Shaping a nanobody against a Bacillota helicase domain protein

A protein surface that mixes oily side chains with charged groups and backbone amides poses a chemical problem: a binder must cover the former while replacing the hydrogen bonds that the latter make with water. The surface here belongs to a helicase superfamily 3 single-stranded DNA/RNA virus domain-containing protein from Bacillota, and the binder is a nanobody. All structures and effects on binding below come from computation, with nothing measured in the laboratory.

Target sequence: MVNLLIGPKGTGKTQIMIDLANKAVKDCNGNVVFIKKSHQDTFNLSFDIRVICMDDYAKVTGADAYLGFIYGMLSANHDIEAVFIDGLLKHSGISSDHMPAFIEELKNISKNDNVDFYVSLSAEKDSLAGVDMTDCTLLN

Starting nanobody: QLQLVESGGGLVQAGGSMRLSCAASGSFIGSLDGWHRQAPGKQRELVAAIEGDETREDDSVKGRFTISRDNTKNTVYLQMNSLKVEDTAVYYCARRELGIGGRHYWGQGTQVTVSS

Predicted complex (target, then binder):
């Protein structure tokens, strides 16, 4: 399942993502991964969550590179049950025009690897008109 | 493998002070270190955390507990002042490494008992 949290900057999406991740790590037997841009504000994430800061991986930019990063992570760690991606548009280098294809591939990965994705996007809901919301859950 | 070893726990009277230490065996510089506690019948809760030069303490212990780190000794401390009976718990140190290969580590715990 791909779960989307969409809204303008400053609407509390990061805190909602943190709260969901902290709940998920309590409720699942596998690993939870939280992907964010920077090293700041990791205090609120459970110590049982694996945190990845994409500023450490400067060459991972654009849809294909980001998907390759996800494929590599999941191939090396079969125990991952949930992946949280906070502020995807802030750090991924993925343009809004390529977002529909990226979300479709996340759905494929979710089905194939039995992983739930949670993605926050700083965008207006109308700006996602090209995204197929079938098999997605809108959390807000 | 990294091991975290707590020390400094024990029995203390209410209003007293105690310092917990968490030494890491093995060479490593942690990214986030913290102390959690678990009282009987309660869930484990974060007490204080340190990342770089930034610290946070839970509201229940603000002004009374201070977390610090000595990088030369690879040791994290929790200074506990003005102890209350409600602070009685098993205290666990923890460390979280960042990145794909990062791990998280928990100590075995040390008992702190605050008597009236």
């Amino acid at each position: 399942m791909v779960n989307l949290l969409i809204g303008p900057k400053g609407t509390g999406k990061t805190q909602i993502m943190i709260d969901l991740a902290n709940k998920a790590v309590k409720d699942c037997n596998g690993n939870v991964v939280f992907i964010k841009k920077s090293h700041q504000d990791t205090f609120n994430l459970s110590f049982d969550i694996r945190v990845i800061c994409m500023d450490d991986y400067a060459k991972v930019t654009g849809a294909d590179a980001y998907l390759g990063f996800i494929y590599g992570m999941l191939s090396a760690n079969h125990d991952i049950e949930a992946v949280f991606i906070d502020g995807l548009l802030k750090h991924s280098g993925i343009s809004s025009d390529h977002m529909p294809a990226f979300i479709e591939e996340l759905k494929n990965i979710s089905k194939n690897d039995n992983v739930d994705f949670y993605v926050s996007l700083s965008a207006e809901k109308d700006s996602l008109a090209g995204v197929d919301m079938t098999d997605c859950t809108l959390l807000n | 493998q990294l091991q975290l070893v707590e020390s400094g726990g024990g029995l203390v009277q209410a209003g007293g002070s105690m310092r917990l230490s968490c030494a890491a065996s093995g060479s490593f510089i942690g990214s986030l270190d913290g102390w959690h506690r678990q009282a009987p019948g309660k869930q484990r809760e974060l007490v204080a955390a340190i990342e770089g030069d930034e610290t946070r303490e839970d509201d229940s212990v603000k002004g009374r507990f201070t977390i610090s780190r000595d990088n030369t000794k690879n040791t994290v401390y929790l200074q506990m002042n003005s102890l209350k009976v409600e602070d009685t718990a098993v205290y666990y140190c923890a460390r979280r490494e960042l990145g794909i290969g990062g791990r998280h580590y928990w100590g075995q715990g040390t008992q702190v008992t605050v008597s009236s």

Residues are numbered sequentially along each chain, not by an antibody scheme. Each round mutates the working design, the best so far, and is judged against it.

1. What does L98F do in CDR3? It gives a predicted gain and enters the working design. Leucine lies against the target's His39 and Val51, while phenylalanine also reaches Thr42 and Cys53, so the larger ring probably fills this patch better. The binder's Glu51 also picks up a hydrogen bond to target His39.

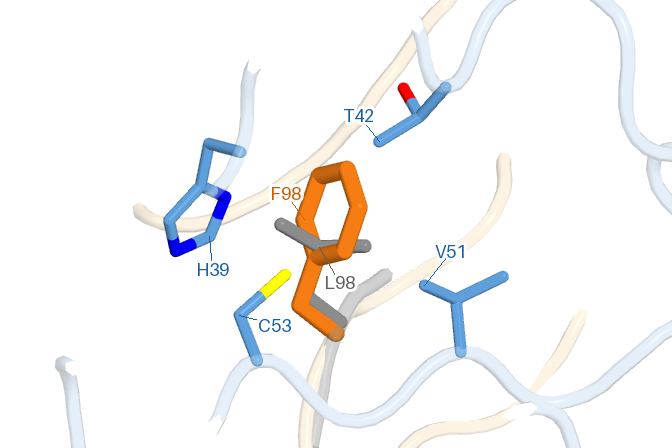
L98F, with the old side chain gray, the new one orange, and target His39, Thr42, Val51 and Cys53 blue. Dashes in these pictures mark polar contacts in a single prediction; the discussion ignores those that don't recur across predictions.

2. How does E51L/T55V/F98H/I100D fare? It is far inferior by the score and is dropped. His98 hydrogen-bonds to target His39 and Asp56 but gives up most of phenylalanine's packing. Asp100 loses isoleucine's hold on target Ile52, Phe69 and Met73. Polar groups probably suit these oily surfaces poorly, though no mutation is tested alone.

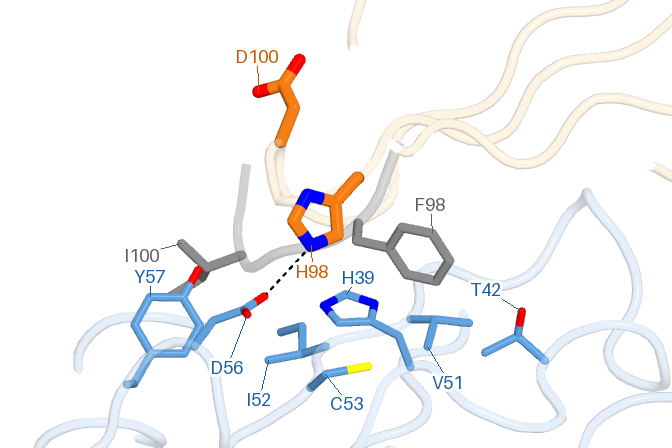
F98H and I100D near target His39, Val51, Ile52 and Asp56.

3. What follows from G99W? A large predicted loss follows, so glycine stays. The backbone of binder Gly99 hydrogen-bonds to that of Val51, in a target strand. Tryptophan loses this bond and only grazes target Tyr57, suggesting that its bulk keeps the backbones apart.

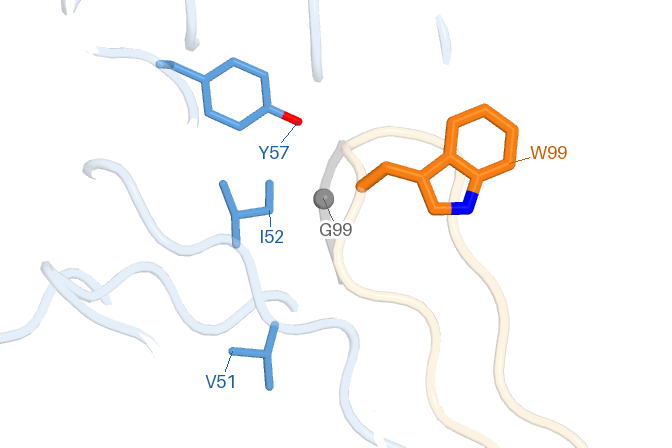
G99W beside target Val51, Ile52 and Tyr57.

4. What is the effect of R56H in CDR2? It is predicted to stabilize the complex greatly and is kept. Arginine forms a salt bridge with target Asp41 and rests on Phe43, whereas histidine retains only the Phe43 contact. The contacts do not explain the gain.

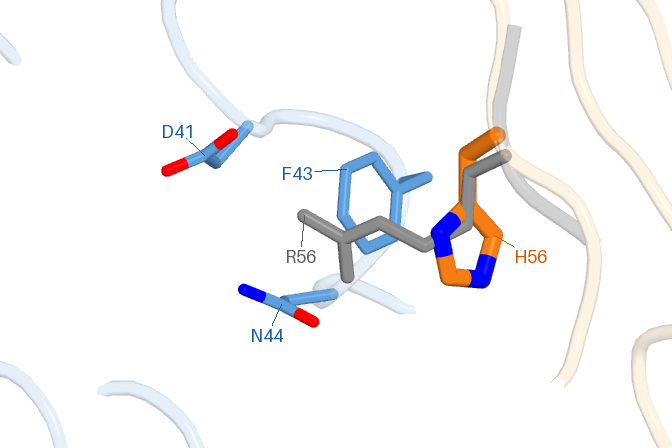
R56H with target Asp41, Phe43 and Asn44.

5. Where does L32E/D33M/E54D/H104S lead? It is predicted to improve binding, and all four mutations are carried forward. Leu32 lies on target Phe43 and Phe47; Glu32 keeps Phe47 and hydrogen-bonds to Thr42 and the Phe43 backbone. Ser104 trades histidine's contacts with target Phe47 and Asp48 for a bond to the Phe47 backbone. Binder positions 33 and 54 make little or no contact. The new bonds may help, but credit cannot be divided.

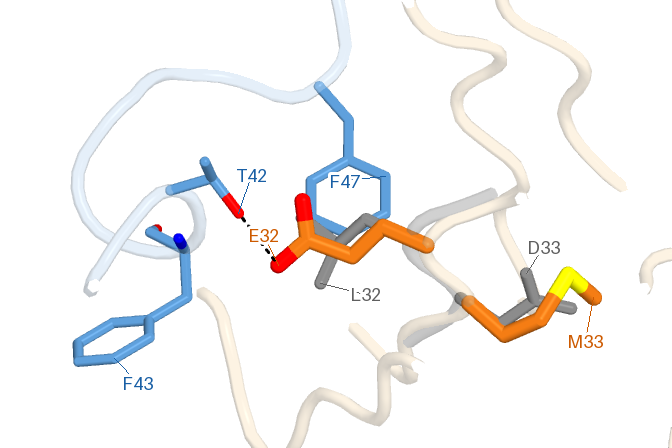
L32E and D33M with target Thr42, Phe43 and Phe47.

6. What happens with R96T in CDR3? The predicted loss is large, and arginine remains. Binder Arg96 hydrogen-bonds to the backbone of target Thr42, Leu45 and Ser46 while lying against Phe47 and Val51. Threonine keeps only Phe47, presumably being too short to reach the carbonyls.

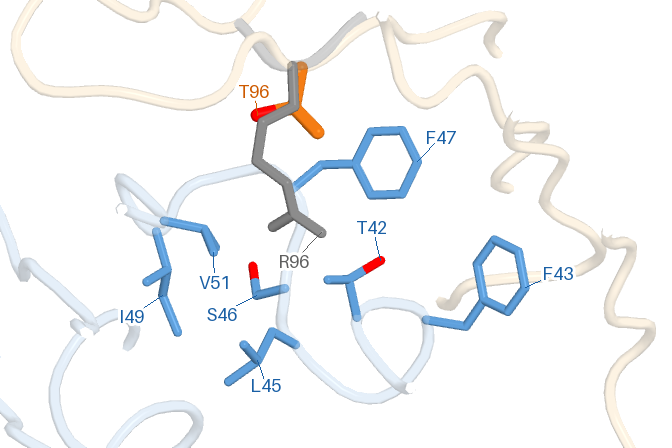
R96T among target Thr42, Leu45, Ser46 and Phe47.

7. How does E32H/G34E/A94M/R96V compare? It is far inferior by the score and is discarded. The variant cannot be placed reliably, so its contacts are unknown. Valine cannot supply arginine's hydrogen bonds, and larger binder residues at 34 and 94 may crowd target Phe47.

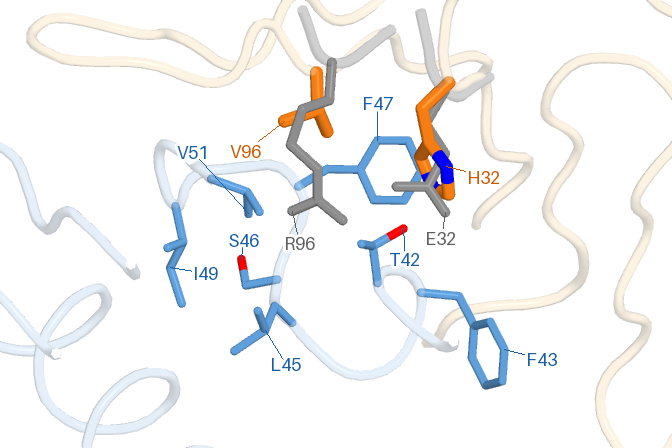
R96V and E32H overlaid on the working design's pose, near target Thr42, Phe43 and Phe47.

8. What about R96K? It is predicted to impair binding severely and is not adopted. Lysine preserves the charge, the packing and the bonds to target Leu45 and Ser46, but misses the Thr42 backbone. Arginine's broad guanidinium group apparently bridges carbonyls that a lone amine cannot span.

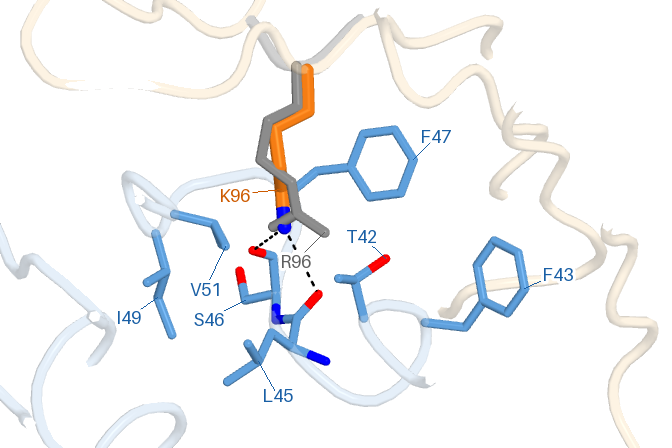
R96K among target Thr42, Leu45, Ser46 and Val51.

9. What does R96M/G99I/I100V/S104K bring? It brings a large predicted loss, leaving the working design unchanged. All four original residues hydrogen-bond to the target, and no dependable model shows what replaces those bonds. Removing binder Arg96 and Gly99, each costly to change earlier, is a plausible cause.

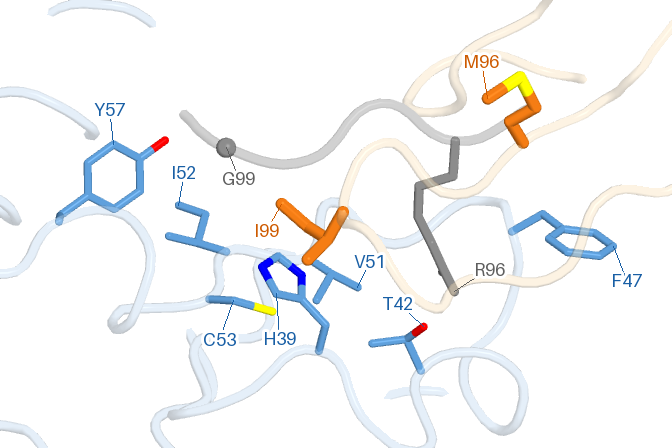
R96M and G99I with target Thr42, Phe47 and Val51.

10. How does the complex respond to H56Y/R96N/F98Y/S104T? The set is predicted to destabilize it and is dropped. Asn96 and Thr104 both hydrogen-bond to target Arg50, but arginine's bonds to the target backbone vanish, and binder residues 32 and 98 leave target Thr42. The new contacts seem not to repay the old.

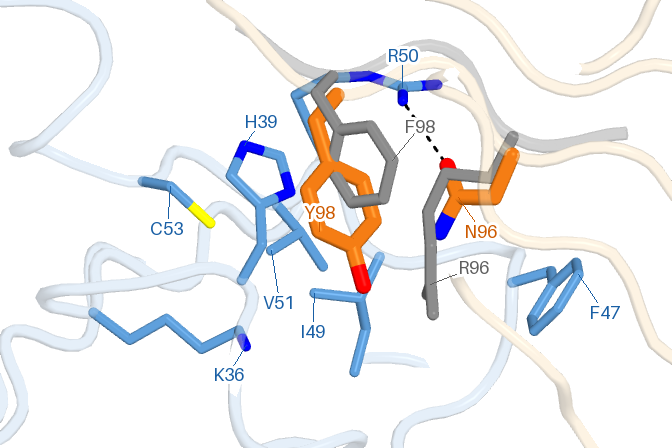
R96N and F98Y with target His39, Phe47, Arg50 and Val51.

11. What comes of A49M/R95W/R96W/I100W? The score finds it far inferior, and it is set aside. Binder Ala49 and Arg95 only brush the target, whereas Arg96 and Ile100 are closely engaged. The bulky replacements may not fit, but their placement is too uncertain to tell.

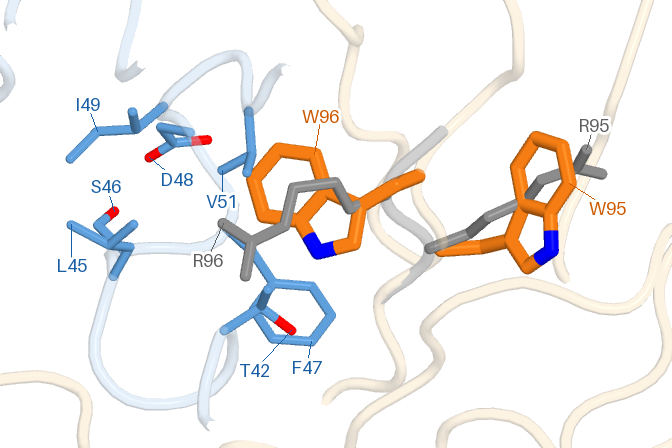
R96W and R95W overlaid on the working design's pose, near target Ser46, Phe47 and Asp48.

12. What does A94E change? It is predicted to destabilize the complex strongly, so alanine stays. Both side chains touch target Phe47. Glutamate, however, brings a charge against the ring without gaining a polar partner on the target, probably paying to shed water for little return.

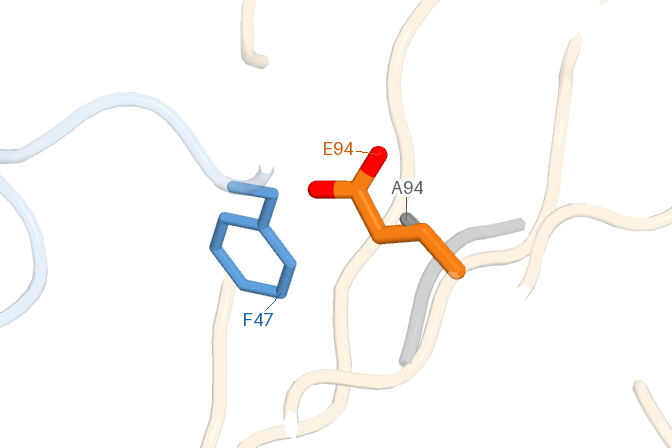
A94E beside target Phe47.

13. How does E51N/H56M/R96L/I100Y perform? A large predicted loss rules it out. The original residues provide hydrogen bonds around target His39 and Thr42 and packing on Phe43, Phe69 and Met73. No trustworthy arrangement emerges for the variant, although losing binder Arg96 is again a likely contributor.

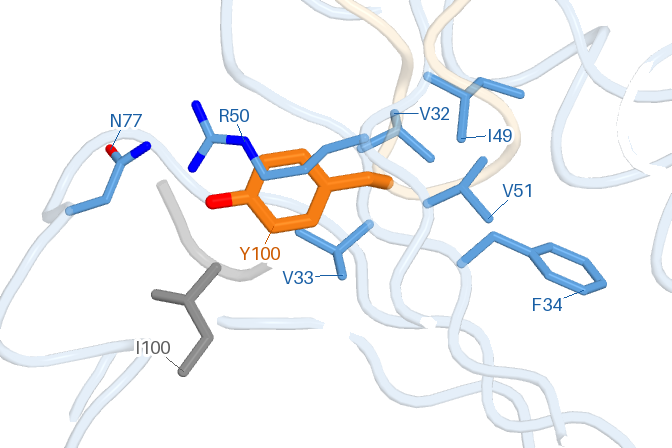
I100Y overlaid on the working design's pose, near target Phe34, Ile49, Arg50 and Val51.

14. What results from G102Q in CDR3? It is predicted to impair binding sharply, and glycine is retained. The backbone of binder Gly102 hydrogen-bonds to target Arg50, which glutamine scarcely reaches, and binder Glu51 also loses target His39. The loop may need a shape that glycine adopts more easily.

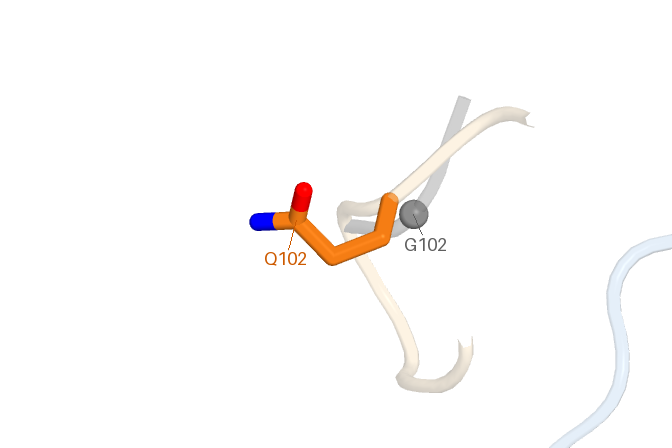
G102Q, with no target residue close enough to be drawn.

15. Where does E32Q/E51F/H56Y/S104N stand? It is inferior by the score and is not kept. Gln32 still bonds to target Thr42 but not to the Phe43 backbone, and Phe51 gives up glutamate's bonds to target His39 and Thr42 while packing against His39 and Phe43. Tyr56 and Asn104 preserve their predecessors' contacts, so the lost hydrogen bonds may be responsible.

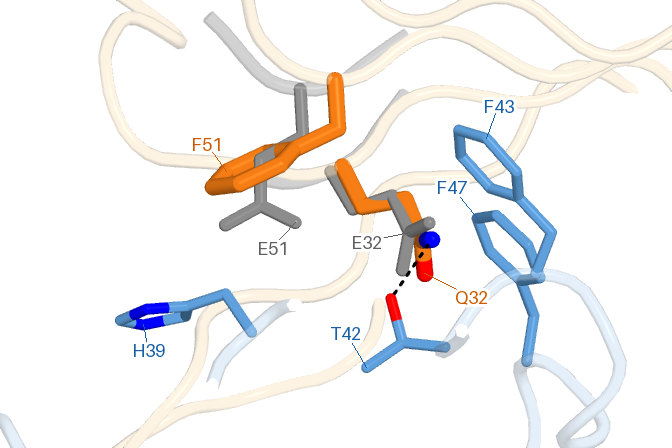
E32Q and E51F with target His39, Thr42, Phe43 and Phe47.

16. What does G34Q do in CDR1? It causes a large predicted loss and is rejected. Glycine hardly meets target Phe47, while glutamine presses against it, and binder Glu32 and His36 lose contact with the ring. The glycine probably leaves room for Phe47 to settle among these neighbours.

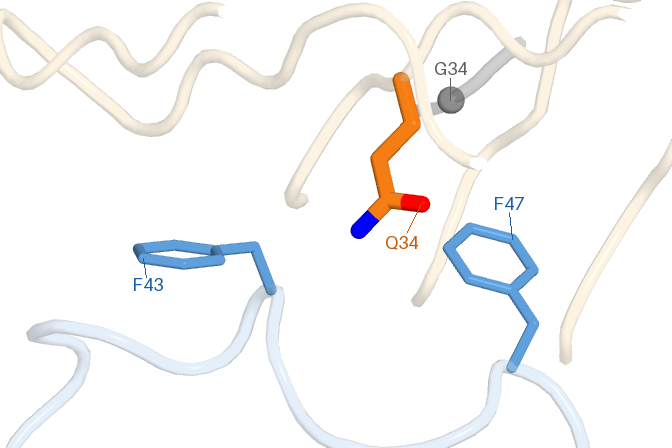
G34Q beside target Phe43 and Phe47.

17. How does F98Y fare alone? It is predicted to impair binding greatly, so phenylalanine stays. Tyrosine keeps target His39, Val51 and Cys53 but loses Thr42, as does binder Glu32. The added hydroxyl appears to shift the interface. Round 10 includes this mutation and replaces Arg96, yet loses less, so the effects do not simply add.

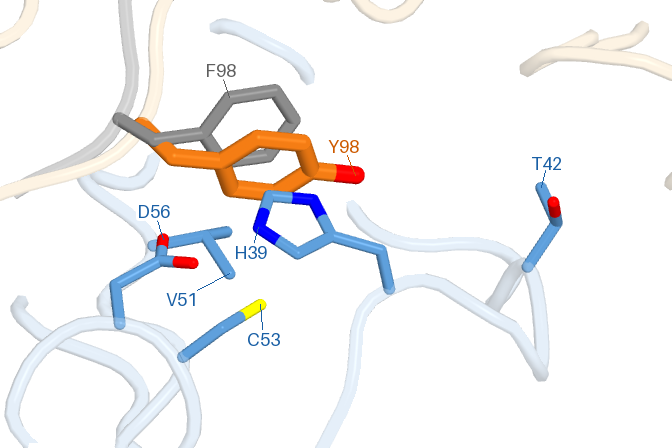
F98Y with target His39, Thr42, Val51, Cys53 and Asp56.

The best design overall is that of round 5, carrying L32E/D33M/E54D/R56H/L98F/H104S. It is far superior to the start by the score, and its interface is modelled with confidence.

Final nanobody: QLQLVESGGGLVQAGGSMRLSCAASGSFIGSEMGWHRQAPGKQRELVAAIEGDDTHEDDSVKGRFTISRDNTKNTVYLQMNSLKVEDTAVYYCARREFGIGGRSYWGQGTQVTVSS

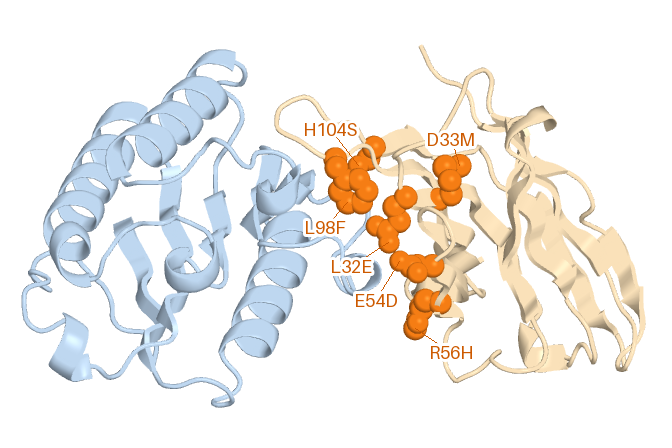
The final complex, with the target pale blue, the binder pale orange and the mutated side chains as orange spheres.

The predictions favor a binder whose CDR3 combines backbone hydrogen bonds with nonpolar packing. Arg96 bridges the backbone of target Thr42, Leu45 and Ser46, Phe98 covers the patch around target Val51, and Ile100 meets target Phe69 and Met73. Gly99 and Gly102 let the loop's backbone bond to target Val51 and Arg50.

Around this core, they favor small binder residues at 34 and 94, leaving target Phe47 room against the binder's His36 and Trp106, and histidine over arginine at 56, beside target Phe43. Binder Glu32, Glu51 and Ser104 add hydrogen bonds, though their separate worth is untested. They argue against replacing Arg96, even with lysine, putting bulk at the interface glycines, burying a charge at 94, or adding polar groups at 98 and, less certainly, 100.